The target is a 2Fe-2S ferredoxin, a small protein of a family that carries electrons on an iron-sulfur cluster. The site on it spans several strands, a short helix and the neighboring loops, and the binder was a nanobody.

Target sequence: MIPQTVKVIFIINDTEEKMVDAQIGLSLLEVAHHNKIDLEGACEGSLACSTCHVIVDPGWYKKLPLPVEEEEDMLDLAFGLTNTSRLGCQIIITEELDGLIVKLPIATRNVSLL

Starting nanobody: EVQLVESGGGVVQPGGSLRLSCAASGFTFSKYNDAWYRQAAGIERELIASITPSGRTYYVDSVKGRFTISRDNSENTMYLQMNSLRAEDTGLYYCARWELTPRGRLYWGQGTLVTVSS

Computed backbone of the complex, before any changes:
């Protein structure tokens, strides 16, 4: 059985692009970790933190399922929140997301400096 | 002051071609994800093509193989080459620029009308 993948693009530090193969069914957080992209996930996707915050390309944001109330509440605590912010653990990779573009926020950069 | 100005829209027969241009001015940041959106009557704007700072492109399925996005960094202009136009391609075409800084914003042009008449 060959795993199905799509391409996902992470924008890091405002300038670095990493295009990765994202296995369908994984969360974006898991994809980042599998590809050694420094996306924090302190609560490991339990919606108990906002450290997996990503900023989604506005055109792609409309294609994602609406966040559930628990995600919205946790996002309100995120550093650097934008109109297209999501938690990476809540974005599940599907075939429809081939070409998804996200950028890491300032808070992720701050974590890297620690 | 930042500005995006589209041009090149017009009336064309089905199967025809148009080339849209988007001239950018007033931007001071160096990295953008540039895109074309399309708005048909009664429908929200939809992303149809994009190009990353490194030149990677994306297209929605309905235009893939027919449209080509490109960018001329020396002229600070992006383009959309539209071939094999269909009646359903009729709409307002907007260029957009997503500034990739941490506080970056999405900027819009005013739109250029494309009409594909049968």
């Amino acid at each position: 059985m060959i795993p199905q993948t799509v391409k996902v693009i992470f924008i890091i530090n405002d300038t670095e692009e990493k295009m990765v193969d994202a296995q369908i069914g994984l969360s974006l957080l898991e994809v980042a970790h599998h590809n050694k992209i420094d996306l924090e996930g302190a609560c490991e996707g339990s919606l108990a933190c906002s450290t997996c915050h990503v900023i989604v390309d506005p055109g792609w944001y409309k294609k994602l399922p609406l966040p559930v109330e628990e995600e919205e509440d946790m996002l309100d605590l995120a550093f650097g929140l934008t109109n297209t912010s999501r938690l990476g653990c809540q974005i599940i990779i599907t075939e429809e997301l081939d070409g998804l573009i996200v950028k890491l926020p300032i808070a992720t950069r701050n974590v890297s400096l620690l | 002051e930042v500005q995006l100005v589209e041009s090149g829209g017009g009336v064309v027969q089905p199967g025809g071609s148009l080339r849209l241009s988007c001239a950018a001015s007033g931007f001071t940041f160096s990295k953008y994800n540039d895109a074309w959106y399309r708005q048909a009557a009664g429908i929200e704007r939809e992303l149809i093509a994009s190009i990353t700072p490194s030149g990677r492109t994306y297209y929605v399925d309905s235009v893939k193989g027919r449209f080509t996005i490109s960018r001329d960094n020396s002229e600070n202009t992006m383009y959309l080459q539209m071939n094999s136009l269909r009646a359903e391609d009729t709409g307002l075409y907007y260029c957009a620029r997503w500034e990739l800084t941490p506080r970056g914003r999405l900027y819009w042009g005013q739109g250029t009308l494309v009409t594909v008449s049968s």

Numbering runs sequentially along each chain and follows no antibody scheme. All structures and changes in binding were computed, not measured. Each round made swaps in the baseline, the best nanobody up to that point.

## Round 1: Y58→L + T101→R

In the nanobody, Y58 of CDR2 rested against target W60, and T101 of CDR3 made a backbone hydrogen bond to target K103. With both swapped, predicted binding was far weaker, and the baseline stood. No reliable pose emerged, and neither swap could be singled out.

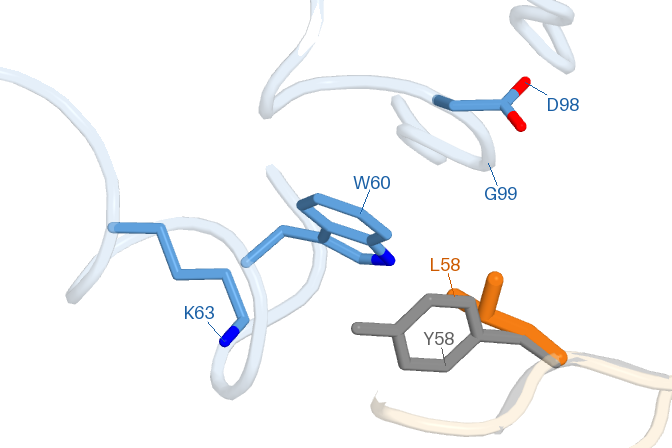
Y58→L, overlaid on the earlier pose near target W60, K63, D98 and G99, with the old side chain gray, the new one orange and target residues blue. Throughout, dashed lines are the polar contacts of just the one model drawn; a bond that most other predictions lack is treated as absent in the text.

## Round 2: P102→G

P102 in CDR3 lay against target D14 and I106. Predicted affinity rose sharply with glycine, and this became the baseline. G102 made backbone hydrogen bonds to target D14 and K103. Binder L100 also bonded to K103 as E99 and T101 let go, and binder R103 reached target T82. Removing the proline ring frees a backbone NH and widens the accessible angles, which probably let the loop settle into a better fit.

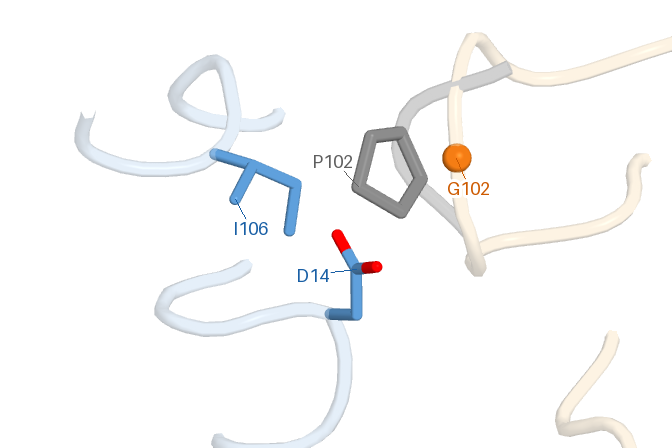
P102→G beside target D14 and I106.

## Round 3: N33→S + L106→I

N33 in CDR1 hydrogen-bonded to target D57, while L106 in CDR3 touched target P58. The pair was predicted to impair binding severely and was dropped. S33 only grazed target D57 and I101, the new isoleucine still met P58, and binder R103 left target T82. Either the shorter serine or the altered branching could have been responsible.

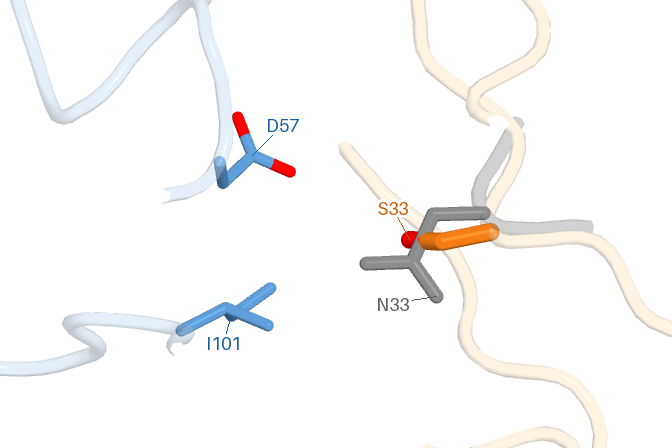
N33→S beside target D57 and I101.

## Round 4: R103→Y

R103 in CDR3 leaned on target T82. Tyrosine left predicted affinity about the same, so arginine stayed. The ring touched target G80 as well as T82, suggesting that this contact did not require a positive charge.

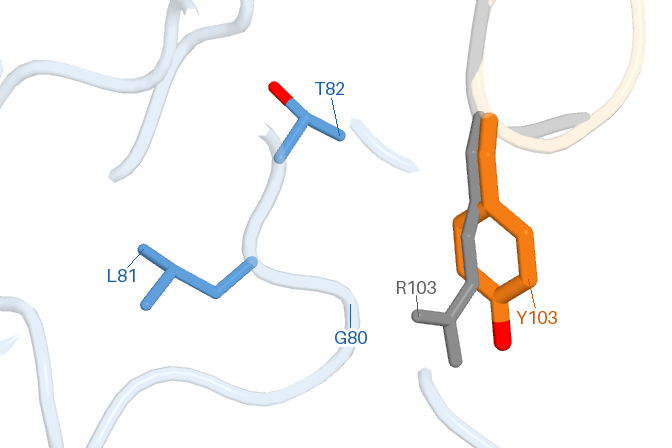
R103→Y beside target G80, L81 and T82.

## Round 5: G102→P + R103→G

The backbone of G102 bonded to target D14 and K103, and R103 touched target T82. Predicted affinity fell steeply, and the baseline was kept. The variant could not be placed with confidence. Restoring proline probably undid the gain of round 2, though losing the arginine may have contributed.

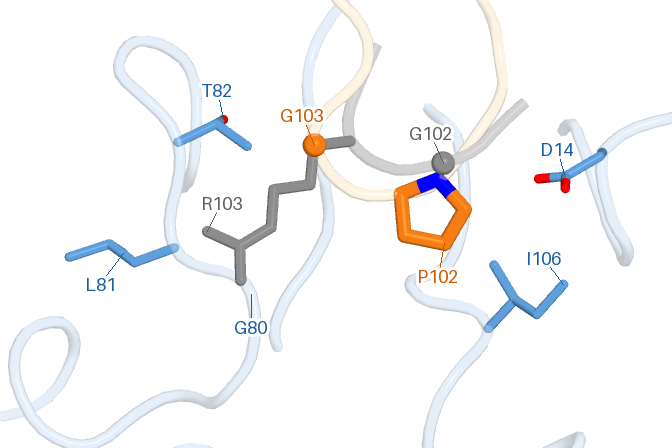
G102→P + R103→G near target D14, T82 and I106.

## Round 6: R56→L + T101→S

R56 in CDR2 lay across target I9 and M19 and formed a salt bridge with target E17; T101 touched target D14. Predicted binding was stronger, and both swaps entered the baseline. L56 kept the I9 and M19 contacts without the salt bridge, and S101 still met D14. Leucine plausibly suited that hydrophobic patch, but neither swap was tested alone.

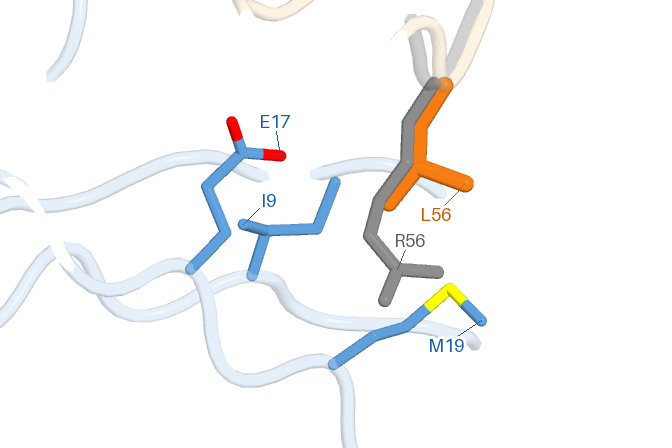
R56→L beside target I9, E17 and M19.

## Round 7: G102→I + R103→Y

G102 held target D14 and K103 through its backbone, with R103 against target T82. These swaps were predicted to destabilize the complex greatly and were discarded. I102 kept the bond to D14, but both it and binder L100 lacked the bonds to K103, which S101 now engaged. Y103 found no lasting partner. Since tyrosine alone had been neutral, the bulky, branched isoleucine was the likelier cause.

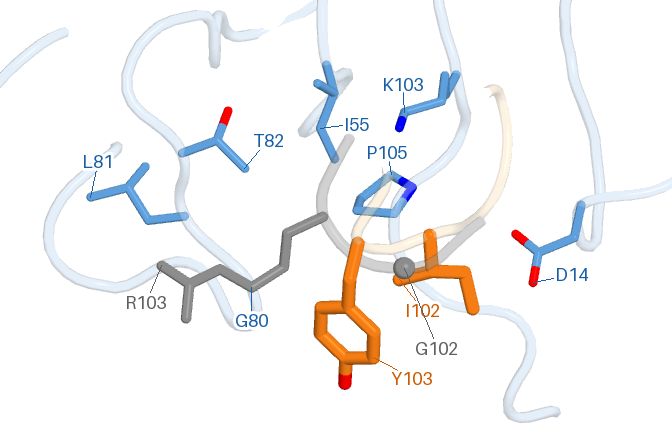
G102→I + R103→Y near target D14, T82 and K103.

## Round 8: T52→V + P53→N

In CDR2, T52 hydrogen-bonded to target E17, which P53 only brushed. A large decrease in predicted affinity left the baseline unchanged. V52, lacking a hydroxyl, merely touched E17, while N53 gained a backbone bond to it. Binder N33, L56 and W98 lost contacts with target D57, M19 and K103, respectively, so the disturbance seemed to spread beyond the swapped residues.

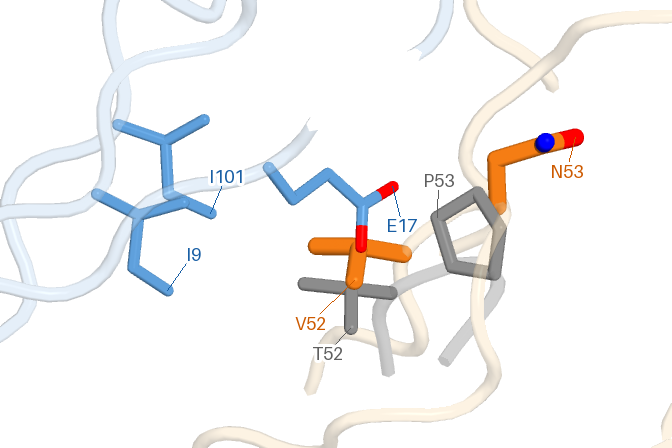
T52→V + P53→N near target I9, E17 and I101.

## Round 9: W98→R

W98 in CDR3 covered target I55, V56, D57, P58 and K103. Predicted binding was much weaker with arginine, so tryptophan stayed. No dependable pose was found. A flexible, charged chain probably could not replace the broad ring, particularly beside a target lysine.

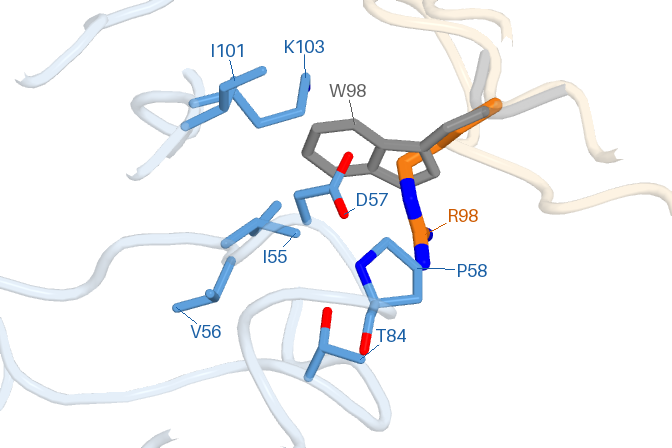
W98→R, overlaid on the earlier pose near target I55, V56, D57, P58 and K103.

## Round 10: G102→Q

G102 had its backbone bonds to target D14 and K103. Glutamine was predicted to impair binding greatly and was not kept. Q102 lost those bonds, instead touching target I106 and bonding to its backbone. Binder R45 also lost its bond to target K62, and R103 left target T82. Like proline and isoleucine, glutamine apparently disfavored the loop shape that glycine allowed.

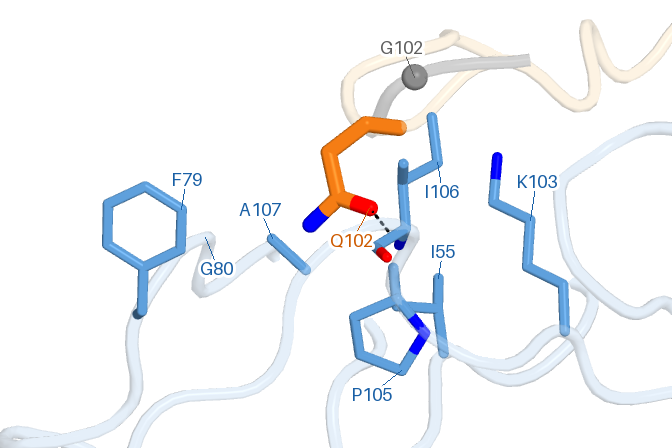
G102→Q near target K103, P105 and I106.

## Round 11: S101→G + R103→G

S101 touched target D14, and R103 touched target T82. Predicted affinity decreased, and the baseline held. Both new glycines made only faint contact, and G102 between them lost its bonds to target D14 and K103. Three consecutive glycines may have left the loop too mobile.

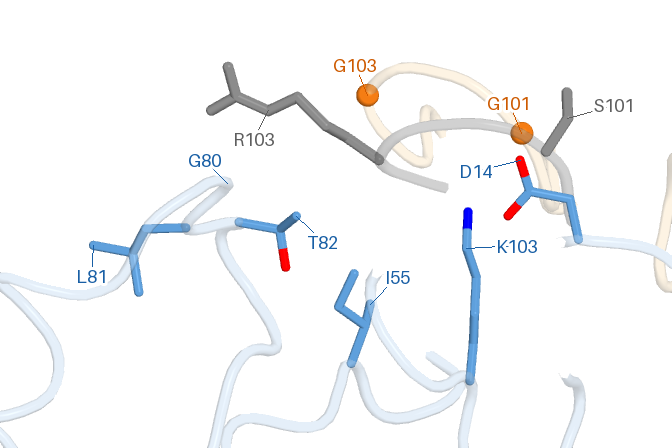
S101→G + R103→G near target D14, T82 and K103.

## Round 12: Y58→N

The ring of Y58 sat against target W60. Asparagine gave weaker predicted binding and was set aside. N58 touched target G99 and bonded to its backbone, and binder K64 gained a salt bridge with target D98. These polar gains apparently did not repay the lost aromatic packing.

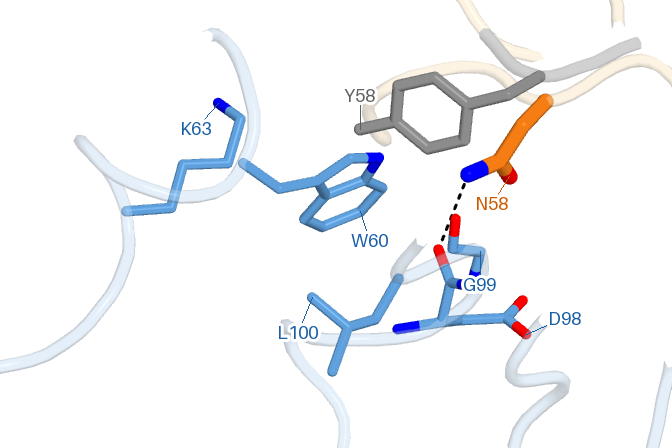
Y58→N near target W60, D98 and G99.

## Round 13: P53→T

P53 made only glancing contact with target E17. The swap was predicted to destabilize the complex, so proline remained. T53 gained a backbone bond to E17 and binder K31 met target T15, but binder N33, W98 and S101 lost contacts with target D57, K103 and D14, respectively. Proline may have mattered by holding CDR2 in shape.

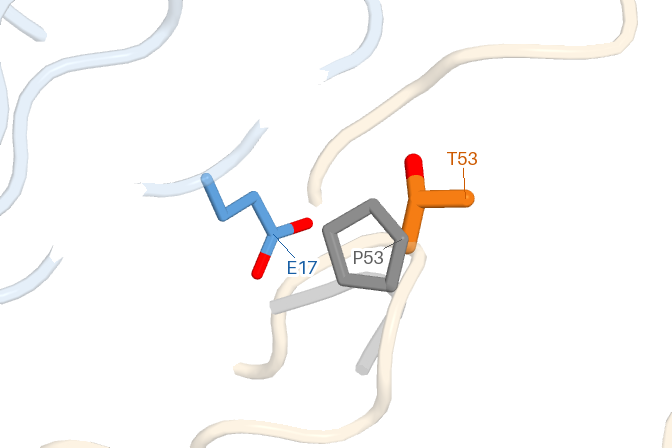
P53→T beside target E17.

## Round 14: N33→T + W98→R

N33 bonded to target D57, and W98 spanned target I55 through P58 and K103. Predicted affinity fell a long way, and neither swap was retained. The pose was too uncertain to read. Losing tryptophan could account for the result, as in round 9, leaving the effect of threonine unknown.

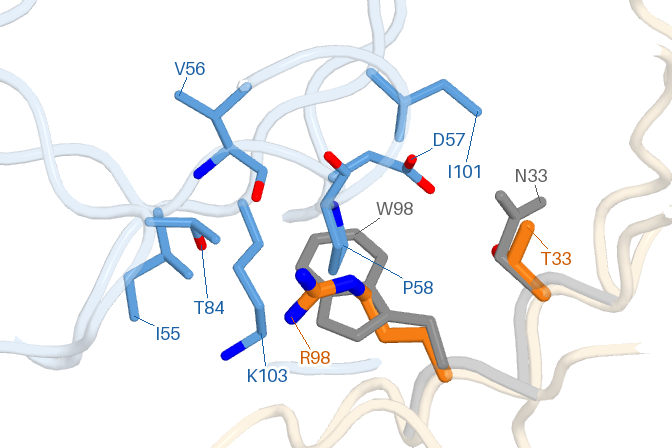
N33→T + W98→R, overlaid on the earlier pose near target D57, P58, I101 and K103.

## Round 15: T52→S + L56→D

T52 bonded to target E17, while L56 covered target I9 and M19. Predicted binding became far weaker, and the baseline stood. There was no trustworthy pose. Aspartate would put a negative charge on a hydrophobic patch next to acidic E17, a plausible penalty, although serine's share was not isolated.

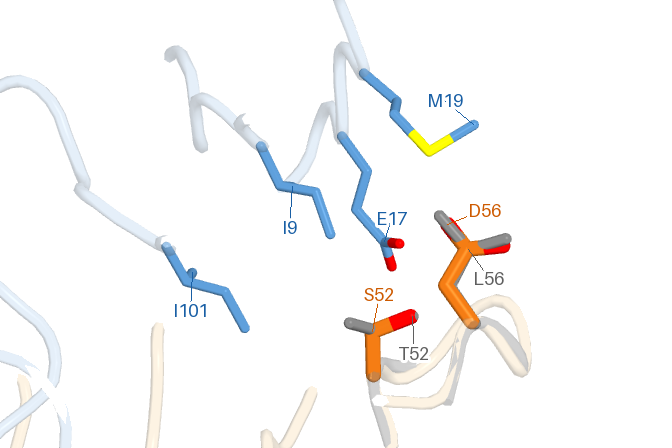
T52→S + L56→D, overlaid on the earlier pose near target I9, E17, M19 and I101.

## Round 16: N33→V + L56→N

N33 hydrogen-bonded to target D57, and L56 rested on target I9 and M19. Together the swaps were predicted to improve binding, and they joined the baseline. N56 kept both contacts and added a hydrogen bond to target E17, against which binder T52 now also packed. V33 scarcely reached target D57 and I101, so the D57 bond was dispensable here. A neutral amide may have suited the mixed surface around E17, but the gain belonged to the pair.

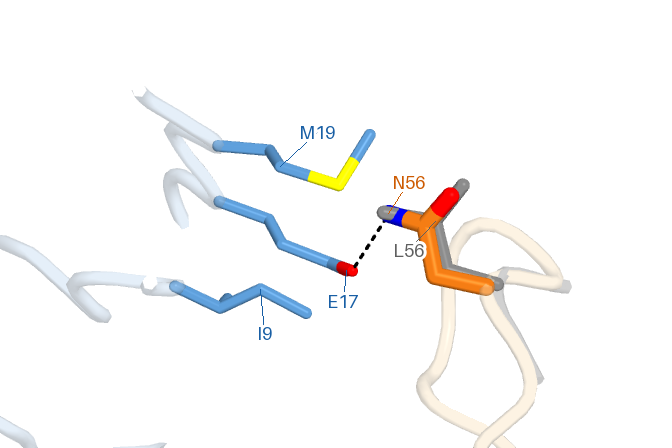
L56→N beside target I9, E17 and M19.

## Round 17: S50→M + S54→R

In CDR2, S50 hardly reached target I101, and S54 bonded to target E17 through both backbone and side chain. Predicted affinity fell, so both serines stayed. M50 reached target D57 and W60, while R54 lay against E17 and kept only the backbone bond. Losing the hydroxyl bond, or crowding by methionine, may have outweighed the added packing.

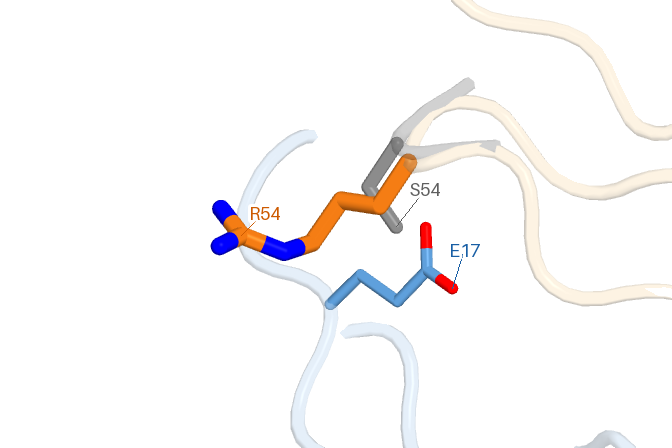
S54→R beside target E17.

## The resulting design

The best design came from round 16. It carried N33→V + R56→N + T101→S + P102→G, and its predicted binding was far stronger than that of the start, with a confidently modelled interface.

Final nanobody: EVQLVESGGGVVQPGGSLRLSCAASGFTFSKYVDAWYRQAAGIERELIASITPSGNTYYVDSVKGRFTISRDNSENTMYLQMNSLRAEDTGLYYCARWELSGRGRLYWGQGTLVTVSS

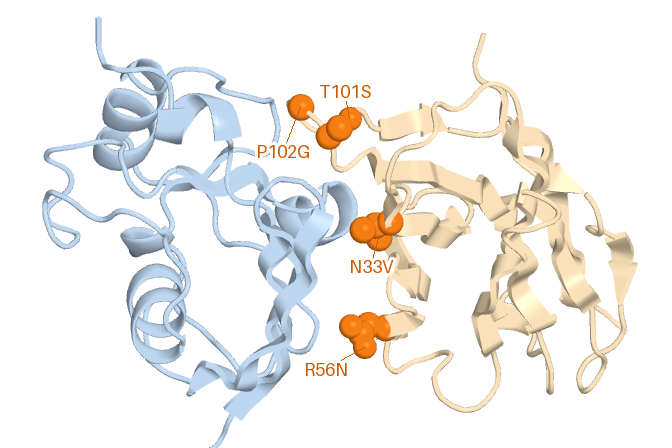
The whole final complex, with the target pale blue, the binder pale orange and side chains that differ from the start as orange spheres.

## What this target wants

In the binder's CDR3, the predictions favored tryptophan at 98, covering target V56 through P58 and K103, and glycine at 102, with the loop's backbone bonded to target D14 and K103. Leucines at 100 and 106 met target I11 and P58, and either arginine or tyrosine at 103 served against target T82.

In CDR2, they favored small hydrogen-bond donors (T52, S54 and N56) around target E17, proline at 53, and an aromatic ring at 58 against target W60. Position 56 also packed against target I9 and M19. Framework Y37, R45 and L47 held the target helix at G59 and K62, though they were never varied.

The predictions argued against any side chain at binder position 102, extra glycines on both sides of it, loss of the rings at 58 and 98, and probably a negative charge at 56. New contacts generally did not compensate for disturbing these features.